# Designing a minibinder for a carboxymuconolactone decarboxylase family protein

The target is a carboxymuconolactone decarboxylase family protein from Halobacteriales, possibly a single domain of it.

Target sequence: MVRVPYVDPESFAGDPDLLETSMDEADLPEEYRDGFGTGTRHVHRAVGNNPGALRAFRESIRGFWEESGLTDREREMTILAAARATDARYEWHQHVRHALSVGLTPEEIRAVGRGEYDGFPEAEAALLAYVAGTAGGSVDDGTFDRFAERFDRETVVGTTMLAGSYAGLARALDAMGVEPEESFVGWELEGL

Starting binder: RHYEQVEPYFEEFKALLAAEGRVFSIRDSKAFRAFLIRRAREDGFSDEVIARLAEVSRWFLYPI

Predicted starting complex, target first:
Amino acid sequence: MVRVPYVDPESFAGDPDLLETSMDEADLPEEYRDGFGTGTRHVHRAVGNNPGALRAFRESIRGFWEESGLTDREREMTILAAARATDARYEWHQHVRHALSVGLTPEEIRAVGRGEYDGFPEAEAALLAYVAGTAGGSVDDGTFDRFAERFDRETVVGTTMLAGSYAGLARALDAMGVEPEESFVGWELEGL
Amino acid sequence: RHYEQVEPYFEEFKALLAAEGRVFSIRDSKAFRAFLIRRAREDGFSDEVIARLAEVSRWFLYPI
């Protein structure tokens, strides 16, 4: 159960547009469309109890998405692997949809959820292993070197910051007891 | 909310990309904001409203 109120968008003290995000179902395979589109999110409504923190959070995520150096596919792989490594049910629920919308297959998403990276092309397997270590709190030299020899330094740093910020978010959402949205498509992390 | 005013421009932008055989990527976000500003001005919105729509578009594309 959530430990802070979900702020009411109609009486929010900050900028109410910061409570919303989009989801374009046109990019989802038809069988995964459930009408869950643009609207508010529990994560934003919980963090919005501090409007300045909400703005800072949204700015940092925007920056890391734009500047990661990753493709959309690699970004969603990163977020899913970070969610698995932190047991972050909320993030997993949100990013299964995003992963499907950028073209990850159900089989690929499930493999990430199981921590089974060997079936991915080598650069992607290296990325997933690195992200799992980063979000899980331990990266050995071999895991770093495997990743860093396949991606340029700008992307190595961008990926690290992206994975780390989702790991930090996972801990914050768990501490505040932020609940998944009512709508979910795909496969529960727990069952994988 | 201002998201409802941004969304039609985003659909329009995606259609232009599709005509070029492209799919929207987050790397197109700055180009979309420039497009939004131009199109909203053409549609007769005031500079104040356009600035607000451009600001909203910064969050529109960035889910959790």
């Amino acid at each position: 159960m959530v430990r802070v109120p979900y702020v009411d968008p109609e009486s929010f003290a900050g900028d109410p547009d910061l409570l919303e995000t989009s989801m374009d179902e046109a990019d989802l395979p038809e069988e995964y469309r459930d009408g869950f589109g643009t609207g508010t999110r529990h994560v934003h409504r919980a963090v919005g109890n501090n409007p300045g923190a909400l703005r800072a959070f949204r700015e940092s995520i925007r920056g890391f998405w734009e500047e990661s150096g990753l493709t959309d596919r690699e970004r969603e792989m990163t977020i899913l692997a970070a969610a698995r490594a932190t047991d972050a049910r909320y993030e997993w629920h949100q990013h299964v949809r995003h992963a499907l919308s950028v073209g990850l297959t159900p089989e690929e998403i499930r493999a990430v959820g199981r921590g089974e990276y060997d079936g991915f092309p080598e650069a992607e397997a290296a990325l997933l292993a690195y992200v799992a270590g980063t979000a899980g709190g331990s990266v050995d030299d071999g895991t770093f070197d495997r990743f860093a020899e396949r991606f340029d330094r700008e992307t190595v740093v961008g990926t690290t910051m992206l994975a780390g910020s989702y790991a930090g978010l996972a801990r914050a959402l768990d501490a505040m007891g932020v609940e998944p949205e009512e709508s979910f498509v795909g496969w529960e992390l727990e069952g994988l | 909310r201002h998201y409802e005013q941004v969304e039609p421009y985003f659909e329009e932008f995606k259609a232009l990309l599709a005509a070029e055989g492209r799919v929207f990527s987050i790397r197109d976000s700055k180009a979309f904001r420039a497009f939004l500003i131009r199109r909203a001005r053409e549609d007769g919105f005031s500079d104040e409203v356009i600035a607000r729509l451009a600001e909203v578009s910064r969050w529109f594309l960035y889910p959790i």

None of these binders has been made or assayed, so every structure and binding effect is a prediction.

## The binder's C-terminal segment and second helix

The first mutant carries W59->L, and predicted affinity falls relative to the starting design, our reference. In the binder's third helix, W59 lies against target L18, R58 and E59, and its backbone hydrogen-bonds to target R58. Leucine offers less surface than the indole ring, which may matter in this setting, but the mutant cannot be placed reliably on the target.

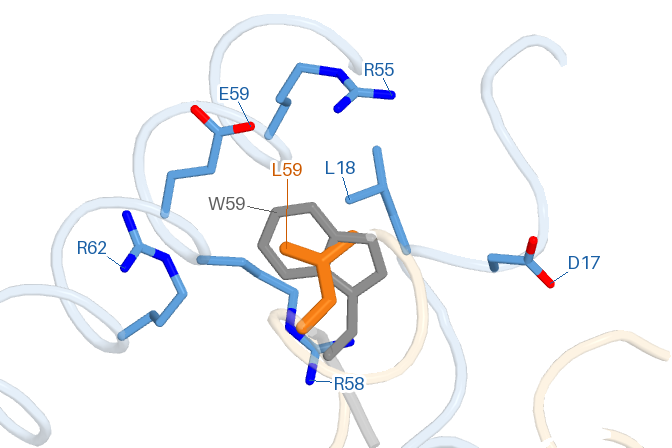
W59->L near target L18, R58 and E59, with the old side chain gray, the new one orange and target residues blue. In every panel, a dashed line is a polar contact in that particular model; the text follows the consensus of the predictions, so the two can differ.

P63->Y gives a poorer predicted binder. In the binder's C-terminal loop, P63 rests against target W65 and H98. Proline restricts the backbone and presents a compact nonpolar ring to aromatic neighbors. Tyrosine may be too bulky or leave the loop too free, though the mutant's position is too uncertain to tell.

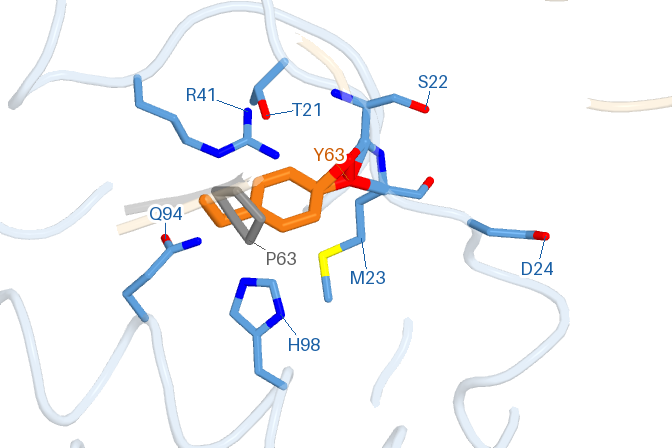
P63->Y with target T21, S22, Q94 and H98.

With Y62->H, predicted binding is essentially unchanged. Binder Y62 lies along target R62, W65 and E66 and hydrogen-bonds to E66. Histidine instead contacts target I61 and R62, keeps the backbone hydrogen bond to target R58, and adds bonds to target T21 and the R62 backbone. These gains and losses seem to cancel, and the reference keeps tyrosine.

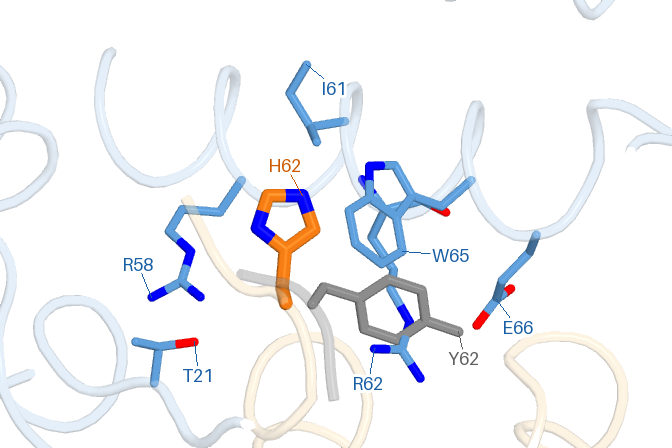
Y62->H with target I61, R62, W65 and E66.

The modelled interaction gets weaker with L61->A. Binder L61, in the third helix, only grazes target S22 and W65, and the mutant has no dependable bound structure. Such faint contacts do not explain the loss. The leucine may instead help hold the binder's own shape.

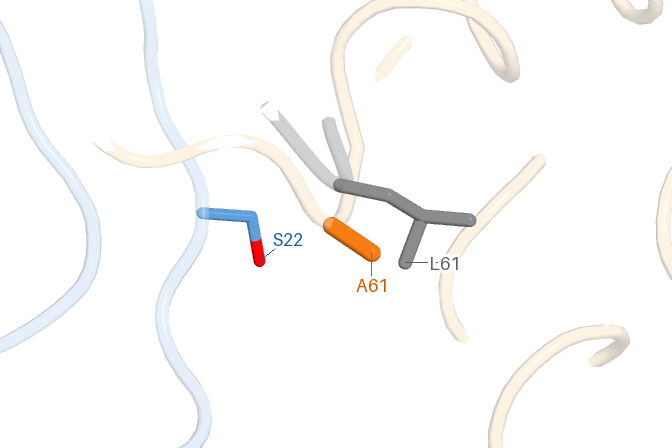
L61->A beside target S22.

S29->N, in the second helix, also reduces predicted binding. The binder's serine hydrogen-bonds to target E66. Asparagine can donate such a bond too, but it is larger and less at home in a helix. Either could matter, and the mutant's docking is too uncertain to decide.

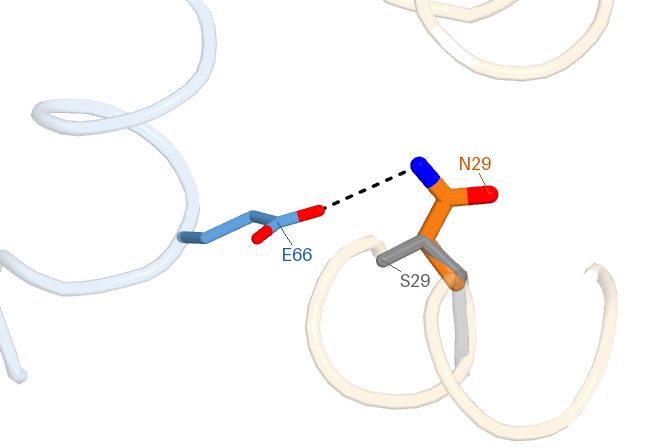
S29->N beside target E66.

Pairing Y62->K with I64->Y lowers predicted affinity. Binder I64, the terminal residue, sits among target V43, F57, Y90, Q94 and L169, a largely hydrophobic site that tyrosine might overfill. Lysine at 62 gives up the ring and could bring a positive charge near target R62. No reliable complex emerges, and neither replacement can be blamed individually.

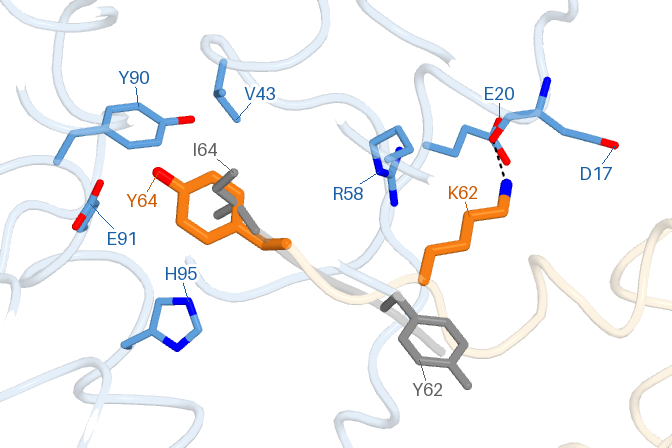
I64->Y and Y62->K with target V43, R58, Y90, E91 and H95.

## The first helix and the loops

The mutant combining E11->R and I64->L is a better predicted binder. In the first helix, binder E11 puts a negative charge close to target D24, and arginine turns that repulsion into a salt bridge. Binder L64 keeps the contacts with target V43 and F57 and the backbone bond to H95, while trading Y90, Q94 and L169 for H44, R58 and I61.

Elsewhere, binder E7 gains a hydrogen bond to target T38, binder K14 a salt bridge to target D27, and the binder P63 backbone a bond to target Y166. Either replacement could drive the gain, and both enter the new reference.

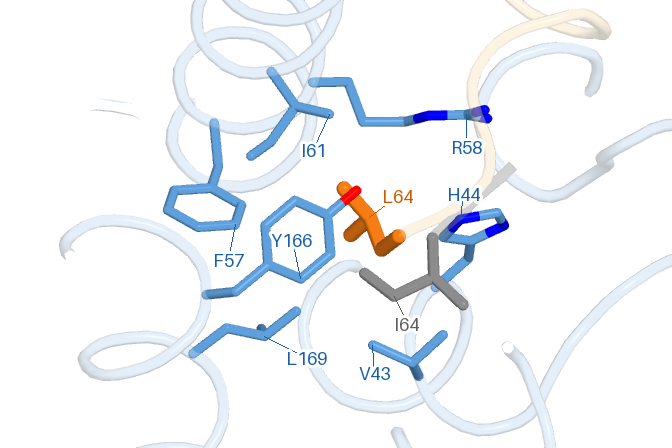
I64->L with target V43, H44, F57, R58 and I61.

Predicted affinity falls sharply with E7->H and F24->K together. Binder H7 leaves target T38, hydrogen-bonds to target S22 and lies against D24. Binder F24, in a loop, only brushes target D72, and lysine finds no lasting partner despite that nearby acid. The binder also loses salt bridges from R1 to target E20 and from R33 to target E66, plus the S25 bond to target D72. Such scattered losses suggest a wider shift, perhaps because phenylalanine supports the fold.

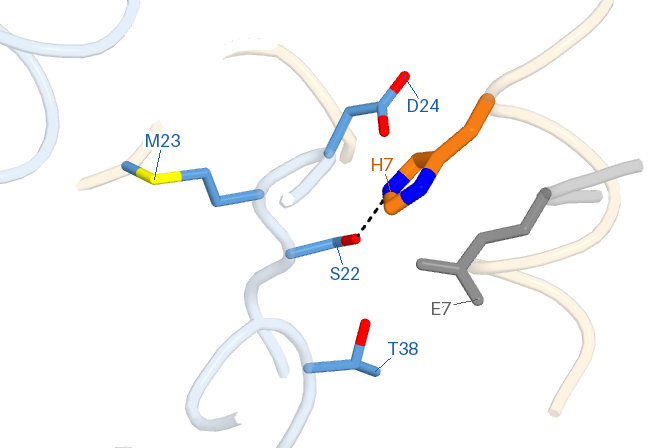
E7->H with target S22, M23, D24 and T38.

R1->K with P63->A makes a much poorer predicted binder, with no trustworthy placement. In the reference, binder R1 forms a salt bridge with target E20, and binder P63 nestles against target T21, W65, H95 and H98. Lysine preserves the charge, whereas alanine removes the ring and its restraint. Together with the tyrosine result, this casts suspicion on losing proline, without isolating it.

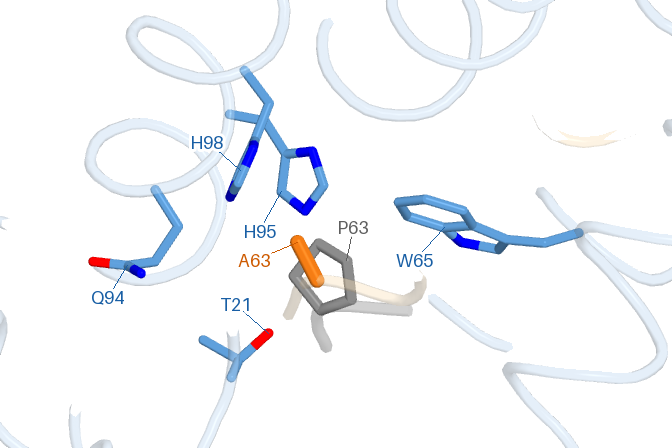
P63->A with target T21, W65, H95 and H98.

For F24->M plus S29->T, the modelled interaction gets weaker. Binder M24 remains at the fringe of target D72, while T29 loses serine's hydrogen bond to target E66. Binder I26 gains contact with that glutamate, but the bonds from binder S25 to target D72 and from binder R27 to the target G69 and L70 backbone disappear. Threonine's branch or the missing phenyl ring may unsettle this stretch.

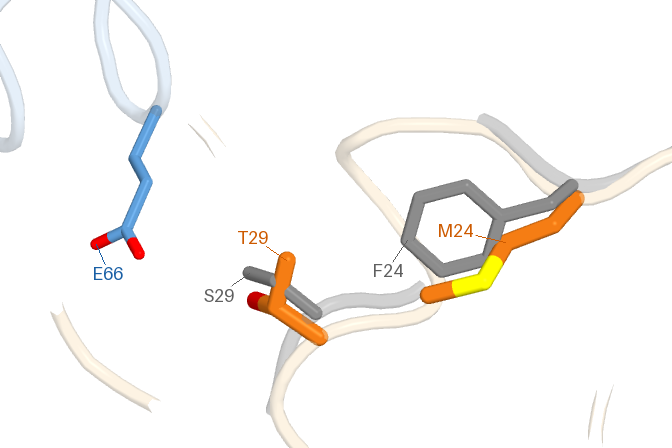
S29->T and F24->M with target E66.

Predicted binding is greatly reduced by Y3->D with Y62->L, and the bound arrangement becomes uncertain. Binder Y3 lies against target D17, E20, T21 and T38 and hydrogen-bonds to the D17 and E20 backbone. Aspartate would put a negative charge beside those acids, while leucine at 62 cannot make tyrosine's bond to target E66. Both are plausible costs.

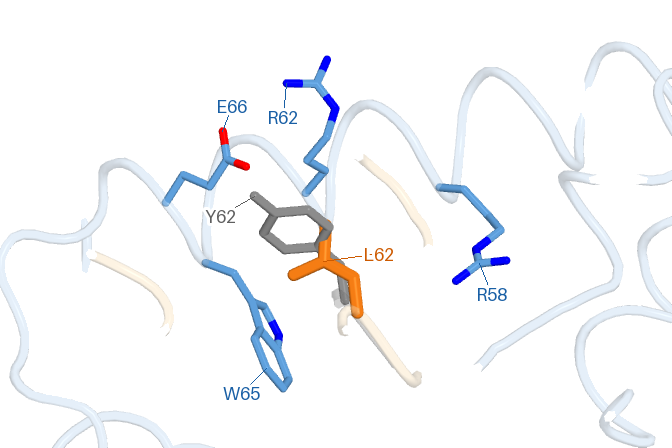
Y62->L with target R58, R62, W65 and E66.

L61->K lowers predicted affinity. Besides target S22 and W65, the lysine comes near target M23, D24 and D27, but only glancingly and without a salt bridge. Proximity to an acid does not guarantee a useful pairing. As with alanine, the cost may lie in losing leucine's hydrophobic bulk.

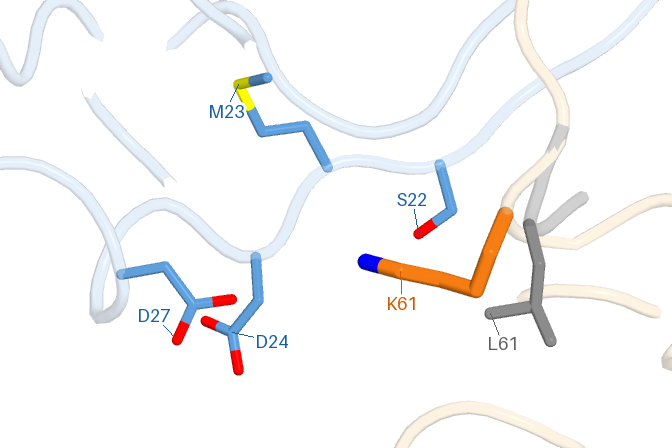
L61->K with target S22, M23, D24 and D27.

With E7->M alone, predicted affinity rises markedly. Binder residue 7 gives up its hydrogen bond to target T38 and settles against target D24, as binder R11 now does too. The binder R58 backbone gains a bond to target R62, while those from binder R27 to target L70 and binder Y62 to target R58 go.

Removing a negative charge near an acidic loop probably helps, and flexible methionine can adapt to the surface. Histidine also reached target D24 in its double mutant, so that contact alone guarantees nothing. The methionine mutant becomes the reference.

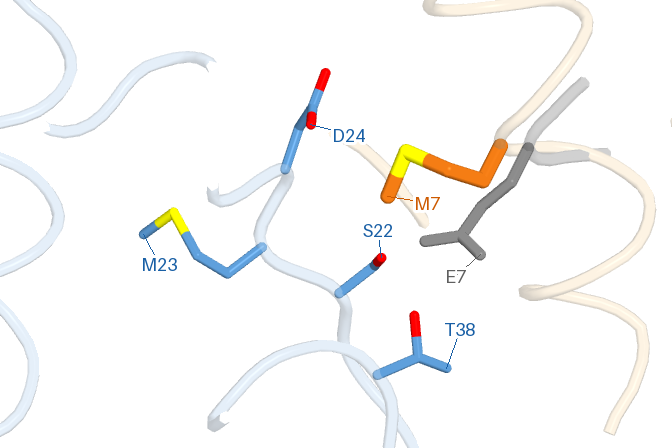
E7->M with target S22, M23, D24 and T38.

## Around target D17 and along the wider interface

Y3->H together with W59->L improves predicted binding. Binder H3 stays against target D17 and E20 and keeps the bond to the D17 backbone. It gives up target T21, T38 and the E20 backbone bond, but hydrogen-bonds to target S22. Binder L59 retains target L18 and R58 and exchanges E59 for D17. The binder H2 backbone also bonds to target D17, although other contacts go, including binder E55 with target R55 and binder L64 with target V43.

Both replacements join the reference. W59->L alone was unfavorable in the starting design, so either histidine outweighs its cost or the altered surroundings suit leucine better.

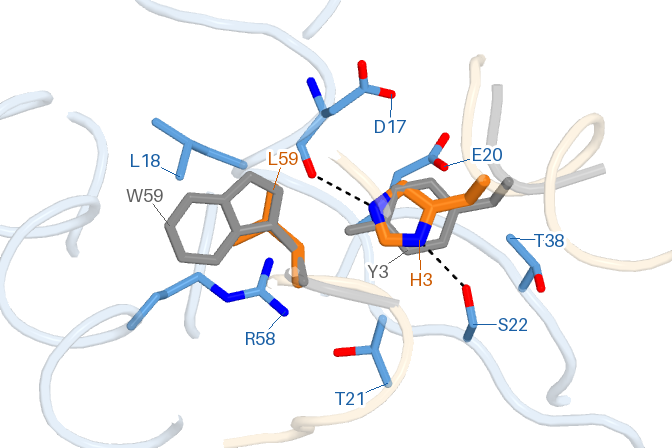
Y3->H and W59->L with target D17, L18, E20, S22 and R58.

The mutant with R27->Y and V56->I is a poorer predicted binder. Binder Y27 keeps arginine's bond to the target G69 backbone, adds one to L70 and lies against both. Binder I56 contacts target D17 just as valine does. However, binder S25 loses target D72, binder L59 loses target D17, and binder E55 approaches the like-charged target E59. These indirect costs may outweigh the local gains.

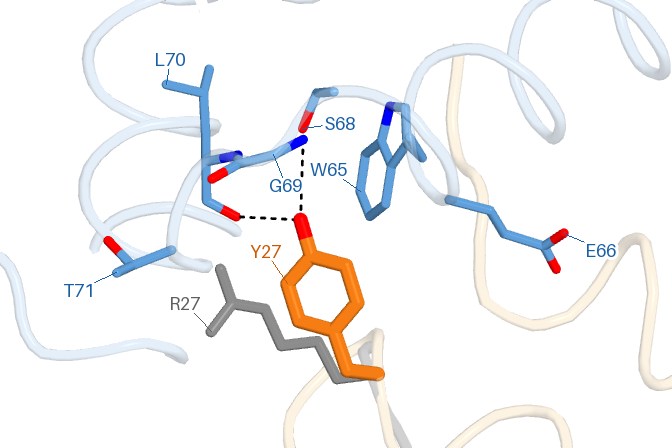
R27->Y with target W65, E66, G69 and L70.

The modelled interaction gets far weaker with M7->R and L64->I. Binder R7 merely skims target S22, M23, D24 and T38, forming no salt bridge to replace methionine's packing. Binder I64 loses target I61 and gains a backbone bond to target Y166, while binder P63 loses its own bond to that tyrosine. The salt bridge from binder R33 to target E66 also goes. The replacements' separate effects are unknown, and the reference stands.

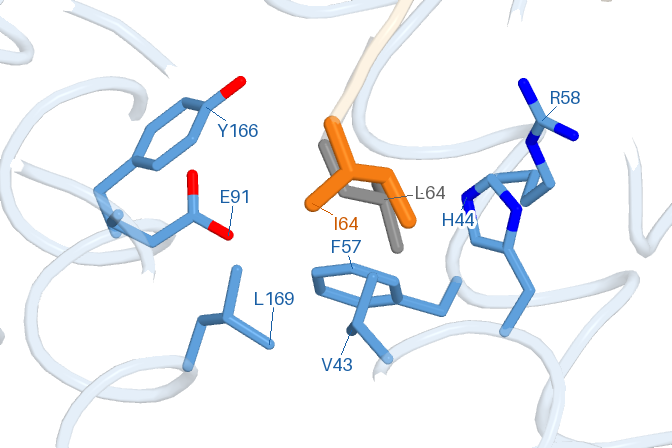
L64->I with target H44, F57, R58 and Y166.

## What the target wants from a binder

The best design carries Y3->H, E7->M, E11->R, W59->L and I64->L. It is a much better predicted binder than the start, and its interface is modelled with confidence.

Best binder: RHHEQVMPYFREFKALLAAEGRVFSIRDSKAFRAFLIRRAREDGFSDEVIARLAEVSRLFLYPL

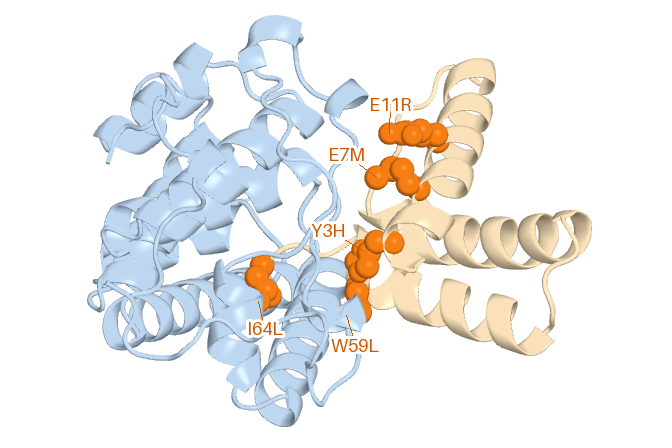
The whole complex, with the target pale blue, the binder pale orange and the side chains that differ from the start as orange spheres.

Along the target's acidic stretch, the predictions favor positive charges that actually form salt bridges: binder R11 with target D24, binder K14 with target D24 and D27, and binder R52 with target D15 and D17. At binder position 7 they favor uncharged methionine, the only gain traced to a single replacement. Position 3 accommodates a ring that can hydrogen-bond, with histidine preferred when paired with L59.

At the binder's C-terminus, the predictions favor a polar aromatic residue at 62, proline at 63 against target W65, H95 and H98, and leucine at 64 against target H44, F57 and I61, though that leucine was never tested alone. Near target E66 and D72, they favor preserving the salt bridge from binder R33 and the hydrogen bond from binder S25.

The predictions argue against acidic side chains facing the target's acids, bulky tyrosine at 63, and adding a positive charge merely because an acid is nearby. They also favor leaving binder L61, S29 and probably F24 alone, since even residues with little lasting target contact may help position those that carry the interface.